A glycine, with no side chain to cover it, leaves an open patch on a helix of the target, an NADPH-dependent FMN reductase-like domain-containing protein. A 64-residue minibinder lays its second helix across this patch and pairs its third strand with a neighbouring target strand.

Target sequence: MAFGKSSTKSVAVIISSVRPGRNGPKVAGFIIDTLKKTLPQDVSLKIVDVAEWKLPTFEQAEIPFLIQSPELYSNELATRWSREIGSHDGFIFLVPEYNGSYAGSLKNAFDYLYHEWSGKPAMIVNYGGRPVEMLYGGKHFTDILSQLQMKLPSILPKISIATMDREKTAAGQELVFYEKSVEEQVRSDISNAWEDILKNLQVSSVSPASA

Starting binder: GKITAIVEVPYSPDIDYDKILEELKISDDPEIKKDIKSILKSIKKEDGTLIVYKEDGDINIKRK

Predicted complex (target, then binder):
Amino acid sequence: MAFGKSSTKSVAVIISSVRPGRNGPKVAGFIIDTLKKTLPQDVSLKIVDVAEWKLPTFEQAEIPFLIQSPELYSNELATRWSREIGSHDGFIFLVPEYNGSYAGSLKNAFDYLYHEWSGKPAMIVNYGGRPVEMLYGGKHFTDILSQLQMKLPSILPKISIATMDREKTAAGQELVFYEKSVEEQVRSDISNAWEDILKNLQVSSVSPASA
Amino acid sequence: GKITAIVEVPYSPDIDYDKILEELKISDDPEIKKDIKSILKSIKKEDGTLIVYKEDGDINIKRK
């Protein structure tokens, strides 16, 4: 009982793609590798893979805003999803881009809940096949997170799959960039966004007035 | 939460990832194994050690 109670914070790394052959797991590993030296002792990362959850299209009679506790969801899967998301203090959303925006699987998983997301720190890592200046899905998703008063960093990291060595990436099961300078810029953007997440996890000692 | 396995993730490419997946009791589903391998292989240890463990069915990562 005299143990120092850890106020350990949990941040979910949400892999939102569900298709076979997806790059989401590789992007997750790249992010974790980038953050390993700046991960505080009292912060843990948890892998939340939407593909494993197999969430059907949202179909509950009540809208998420009106569902105040996990026991009030209409089925056991929704209750478990509520408890999973509710247990996290912050989020890293891995946002694949299909057809000019974020994946429908992400929106569906997000639509299940409201109070479990609301007000928490969140960052986005947007990735897709086009050059970074043509990736829009992360920006679109930022607008959604803002509607739930989530605390967002000033930087939105973007990864162009076109900057990857596709053969080596597939063979090694990890992201392999053609250019080290591109890799370093992406890591820097991820680290800078992460610093804002860390600041927001310290809610009582850090005022968000300027953030 | 009940912790079922703890594995330190080193940076060496000579790591037996199948053995790590077995220690973590990851699903026998080949696609899940492939996905978890991708995550673990992407984590390069330079200094310090990340602890990868399974708690209540979920994979967690924290700094040693």

All structures and binding changes here are computed, not measured. Each round mutates the incumbent, the best binder so far, and is judged against it.

Round 1. Binder D35, in the second helix, touches target P25 and forms a salt bridge with target R22, while lying near the like-charged target D49. Is D35P likely to strengthen binding?

Prediction: Yes, likely, and D35P enters the incumbent. Proline stays against target P25, giving up both the attraction and the repulsion. Elsewhere, binder E31, S42 and I43 gain contacts with target K54, E174 and D33, respectively. The benefit may come from these adjustments more than from proline itself.

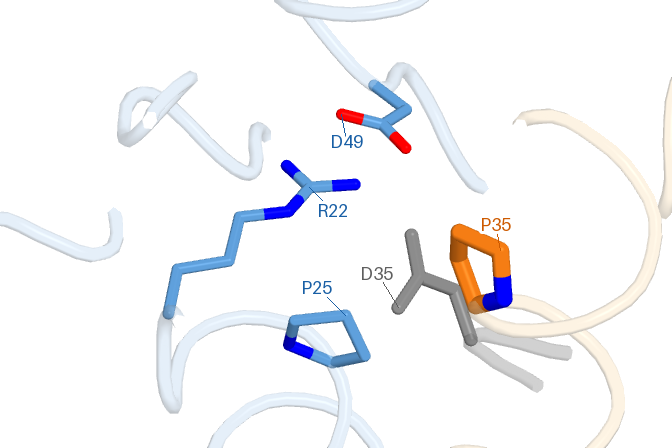
D35P beside target R22, P25 and D49, with the old side chain gray, the new one orange and target residues blue. These views use one predicted model apiece and draw its polar contacts as dashes; only those that persist from model to model count as bonds in the text.

Round 2. Binder I39, in the second helix, rests against target P25, A28 and I47. Binder I59, in the third strand, touches target I47 and hydrogen-bonds with it backbone to backbone. I39H/I59M: keep or toss, binding-wise?

Prediction: Toss; modelled binding worsens sharply, and the binder cannot be placed reliably. Polar histidine probably suits this nonpolar patch poorly, though the methionine may share the blame.

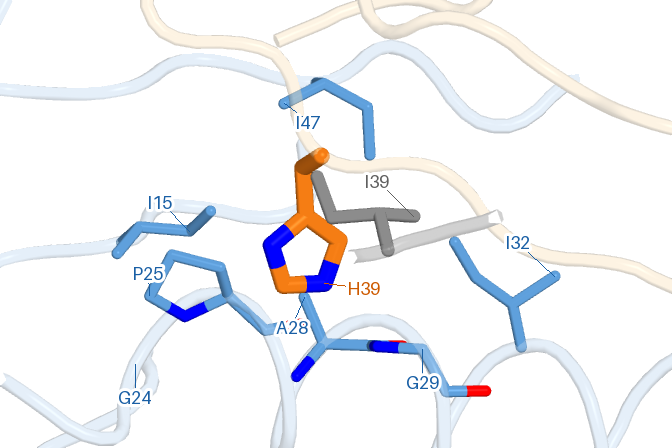
I39H laid onto the earlier design's pose, near target P25, A28, G29, I32 and I47.

Round 3. Binder K44, in a loop, hydrogen-bonds through its backbone to target D33 and K36, and pairs with target E183 near the positive target R187. Binder N60, in the third strand, touches target K46. Does K44I/N60W hurt binding?

Prediction: No, it is expected to help greatly, and both mutations carry forward. W60 spreads over target S10, S44, L45 and K46, while I44 makes no lasting contact. Binder S38 gains a hydrogen bond to the backbone of target Q173, and binder K45 and D47 form salt bridges with target E174 and K36. The broad tryptophan ring is a plausible cause, but neither mutation is tested alone.

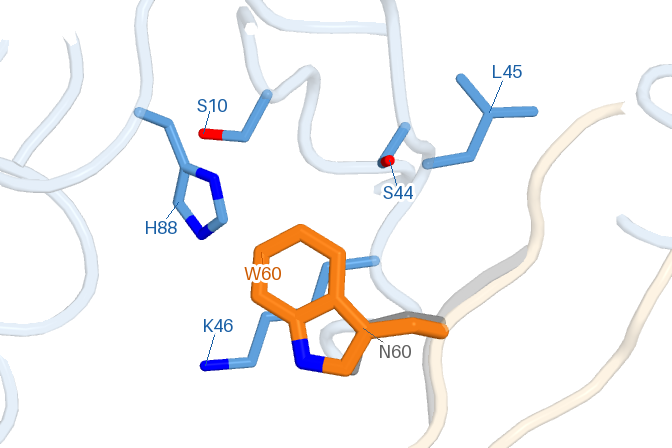
N60W with target S10, S44, L45, K46 and H88.

Round 4. Binder I39 still lies against target P25, A28 and I47, while binder T49, in a loop, just grazes target K36. Is I39H/T49E likely to strengthen binding?

Prediction: No, it probably weakens it severely. No dependable bound arrangement emerges. Histidine at 39 has now accompanied this result with two different partner mutations, which makes it the main suspect without isolating it.

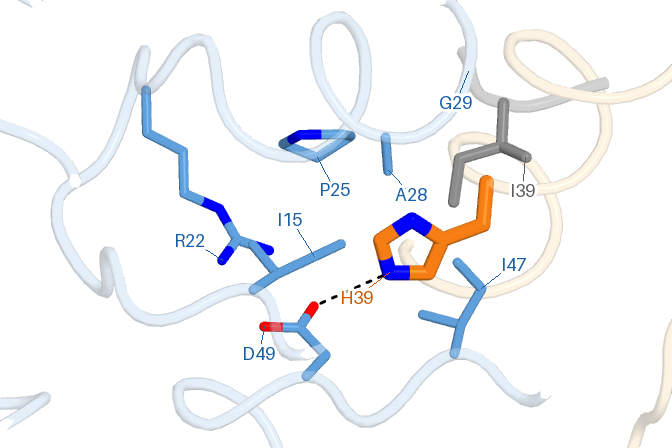
I39H among target R22, P25, A28, G29 and I47.

Round 5. Binder G48 sits in a loop and has no consistent contact with the target. G48I: keep or toss?

Prediction: Either; computed binding is about the same, so the incumbent stands. I48 reaches target K36 and K37, and binder E46 gains a salt bridge with target K37, but binder D47 loses its bridge to target K36. The gains and losses may cancel.

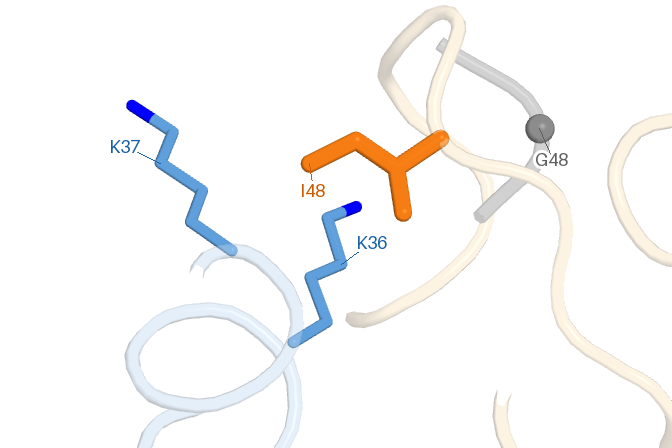
G48I beside target K36 and K37, with the old binder laid onto the new pose.

Round 6. Binder R63, in the third strand, hydrogen-bonds to the backbone of target K37 and leans on target L39. Does R63E hurt binding?

Prediction: Yes, predicted binding falls, and R63 stays. E63 touches target F3 and forms a salt bridge with target K36, but the binder shifts, taking its I39 off target P25 and A28. Glutamate cannot donate a hydrogen bond to a backbone carbonyl as arginine does, so the mutation probably removes an anchor.

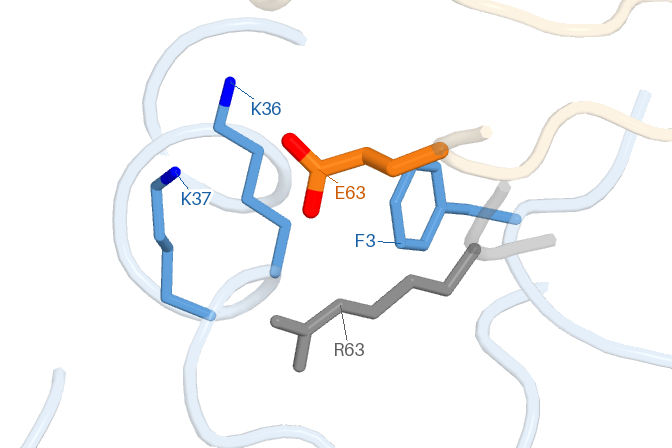
R63E near target F3, K36 and K37, with the old binder laid onto the new pose.

Round 7. Binder I51, in the second strand, has no regular target partner, whereas binder W60 covers target S10, S44, L45 and K46. Is I51T/W60I likely to strengthen binding?

Prediction: No, it probably weakens it greatly, and the pair is dropped. I60 reaches only target K46, and binder I43 loses touch with target D33. Like the original asparagine, isoleucine seems too small to span this surface. I51T could also contribute by unsettling the binder's fold.

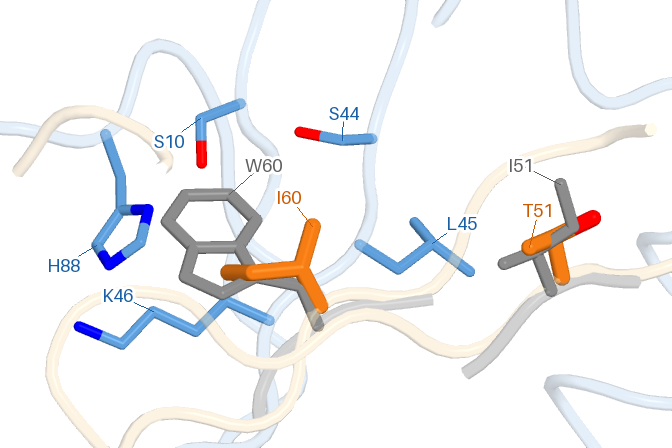
W60I and I51T, shown with target S10, S44, L45, K46 and H88.

Round 8. Binder I43, at the end of the second helix, nestles against target G29, I32 and D33. For binding, is I43V one to keep or toss?

Prediction: Toss; modelled binding is far worse. Of those partners, valine retains only target I32, and a new contact between binder T49 and target K36 does not compensate. Valine is just one carbon smaller, so this site appears to demand reach as well as nonpolar character.

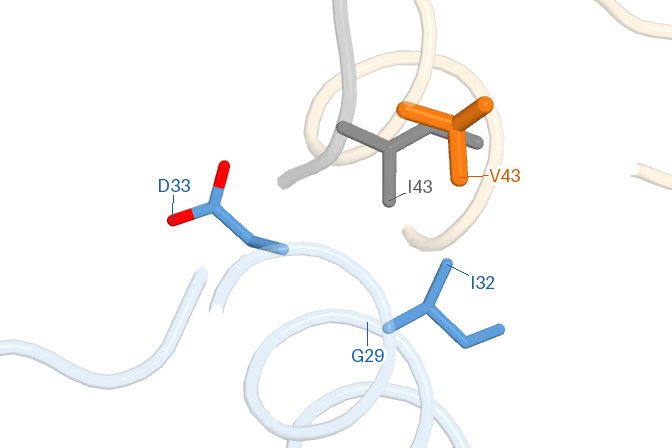
I43V against target G29, I32 and D33.

Round 9. Binder S42, in the second helix, sits over target G29, and binder L50, in the second strand, lies against target K36. Does S42A/L50M hurt binding?

Prediction: Yes, expected binding suffers badly, and neither mutation is kept. With no trustworthy placement of the binder, there are no new contacts to explain why these modest substitutions cost so much, or which matters more.

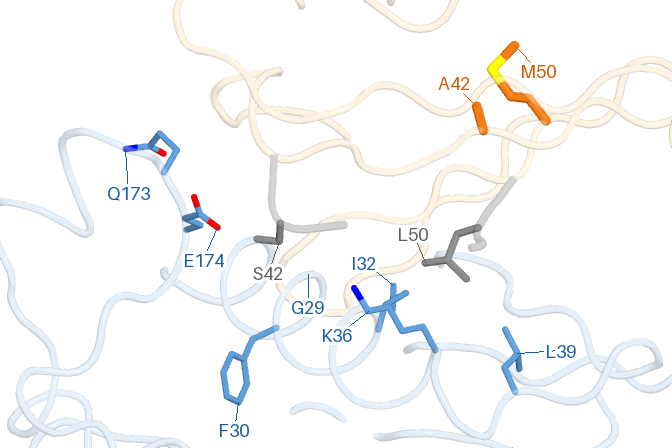
S42A/L50M laid onto the earlier design's pose, near target G29, F30, K36, L39 and E174.

Round 10. Binder D47, in the loop after the second helix, touches target K36 and forms a salt bridge with it. Is D47R likely to strengthen binding?

Prediction: No, it probably weakens it, so D47 remains. R47 finds no stable partner, although binder I39 gains contact with target G29. Reversing the charge presumably replaces attraction to the target lysine with repulsion.

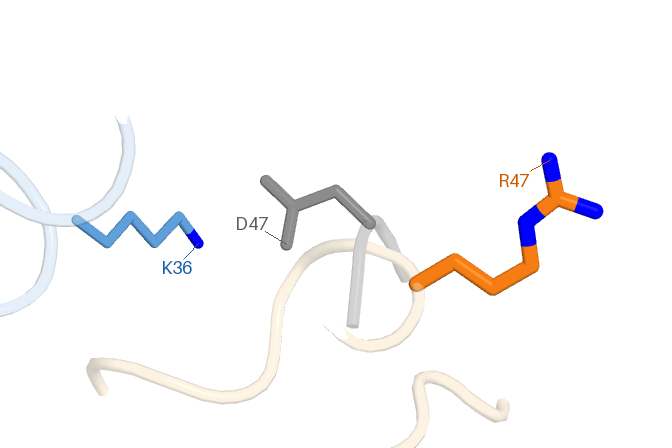
D47R beside target K36.

Round 11. Binder S38, in the second helix, hydrogen-bonds to the backbone of target Q173. S38Q: keep or toss, binding-wise?

Prediction: Either; predicted binding is essentially unchanged, and the incumbent retains serine. Glutamine touches target P25, K26 and Q173 and hydrogen-bonds to the last of these. One hydrogen bond seems to stand in for another, and the cost of ordering a longer side chain may offset the added contact.

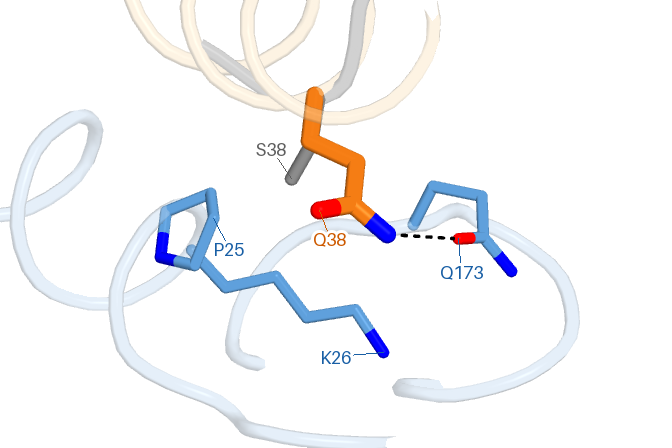
S38Q with target P25, K26 and Q173.

Round 12. Binder P10 lies in a loop with no sustained target contact, and binder P35 touches target P25. Does P10S/P35D hurt binding?

Prediction: No, it helps computed binding, and this variant becomes the incumbent. D35 recovers its salt bridge with target R22, still beside target P25 and D49, while binder S10 stays off the interface. Since the opposite change at 35 is favored in round 1, neither residue is consistently superior. P10S or the intervening K44I/N60W may tip the balance; the contacts do not settle it.

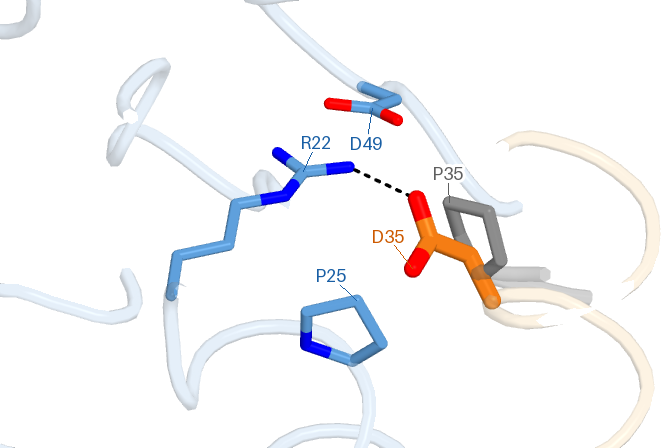
P35D beside target R22, P25 and D49.

Round 13. Binder K34, in the second helix, only brushes target Q173. Is K34E likely to strengthen binding?

Prediction: No, it probably weakens it, and K34 stays. E34 hydrogen-bonds to target Q173, and binder K41 and T49 gain contacts, but binder I59 loses its packing against target I47. A gain along the helix may come at the expense of the strand's fit.

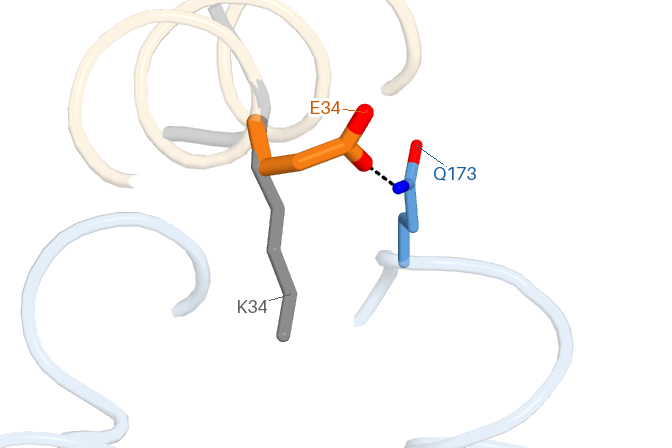
K34E next to target Q173.

Round 14. Binder G48 still has no lasting target contact, in an incumbent that now carries S10 and D35. G48I in this setting: keep or toss?

Prediction: Keep; modelled binding improves, and I48 joins the incumbent. It again lies against target K36 and K37. This time target K36 also gains a hydrogen bond from the backbone of binder K45 and a salt bridge with binder E46. These may outweigh E46's approach to the negative target D33 and a lost contact between binder I61 and target I47. The contrast with round 5 suggests that the mutation's value depends on how the surrounding loop settles.

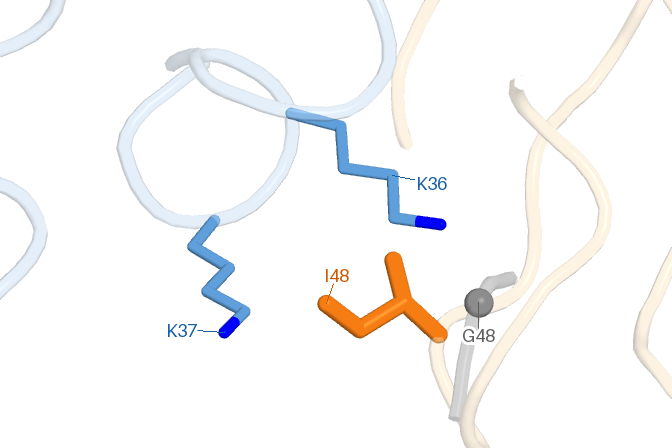
G48I with target K36 and K37.

Round 15. Binder I32, in the second helix, lightly touches target E52. Binder K45, in the following loop, forms a salt bridge with target E174 and a backbone hydrogen bond to target K36. Does I32V/K45L hurt binding?

Prediction: Yes, expected binding drops, and the incumbent stands. V32 still grazes target E52, but L45 keeps only a faint contact with target K36. Despite new polar contacts nearby, binder K34 and S38 lose interactions with target Q173, and binder I43 leaves target G29. Losing the lysine's salt bridge is the likelier cause, though the mutations are not separated.

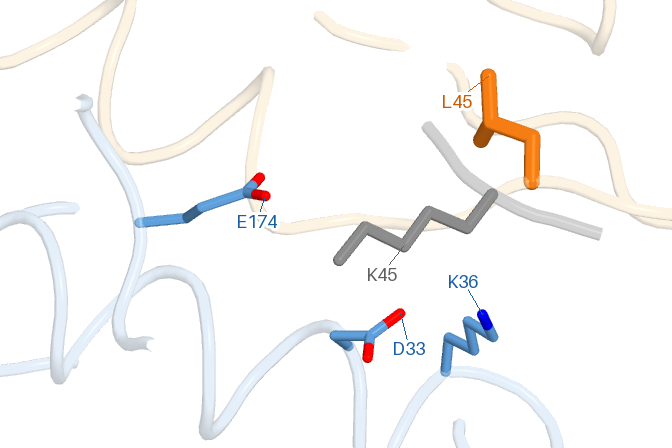
K45L near target D33, K36 and E174.

Round 16. Binder I3, in a loop, makes no persistent target contact, while binder I39 now rests on target P25 and G29. Is I3T/I39K likely to strengthen binding?

Prediction: No, it probably weakens it drastically, and both mutations are discarded. The binder's position becomes uncertain. Burying a charge on this patch is likely costly, in line with both histidine variants, although I3T may also play a part.

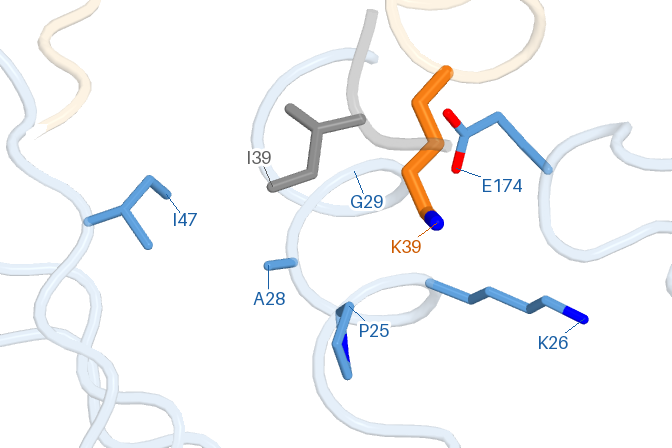
I39K among target P25, K26, A28, G29 and I47.

The best design overall is the incumbent from round 14. It carries P10S/K44I/G48I/N60W and is predicted to bind far better than the start.

Final binder: GKITAIVEVSYSPDIDYDKILEELKISDDPEIKKDIKSILKSIIKEDITLIVYKEDGDIWIKRK

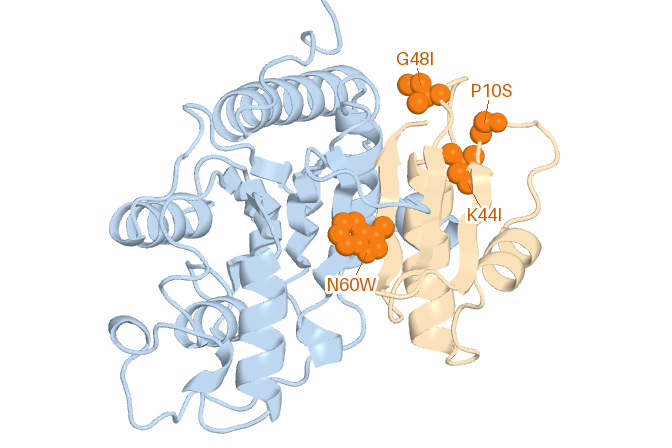
The whole final complex, with the target pale blue, the binder pale orange and side chains that differ from the start as orange spheres.

The predictions favor a binder helix fitted closely over target P25, G29 and I32, with isoleucine at binder positions 39 and 43 and a small serine at 42. They also favor a strand paired with the backbone of target L45 and I47 through binder I61 and I59, with a broad aromatic side chain at 60 and arginine at 63 to reach the target backbone.

Around target K36 and K37, the preferred design combines acidic binder residues at 46 and 47 with nonpolar ones at 48 and 50, while binder K45 pairs with target E174. Binder position 38 accepts serine or glutamine, and the choices at 35 and 48 appear to depend on the rest of the sequence.

On the binder, the predictions argue against polar or charged side chains at 39, smaller ones at 43 or 60, the pairs S42A/L50M and I32V/K45L, and charge reversals at 34, 47 or 63.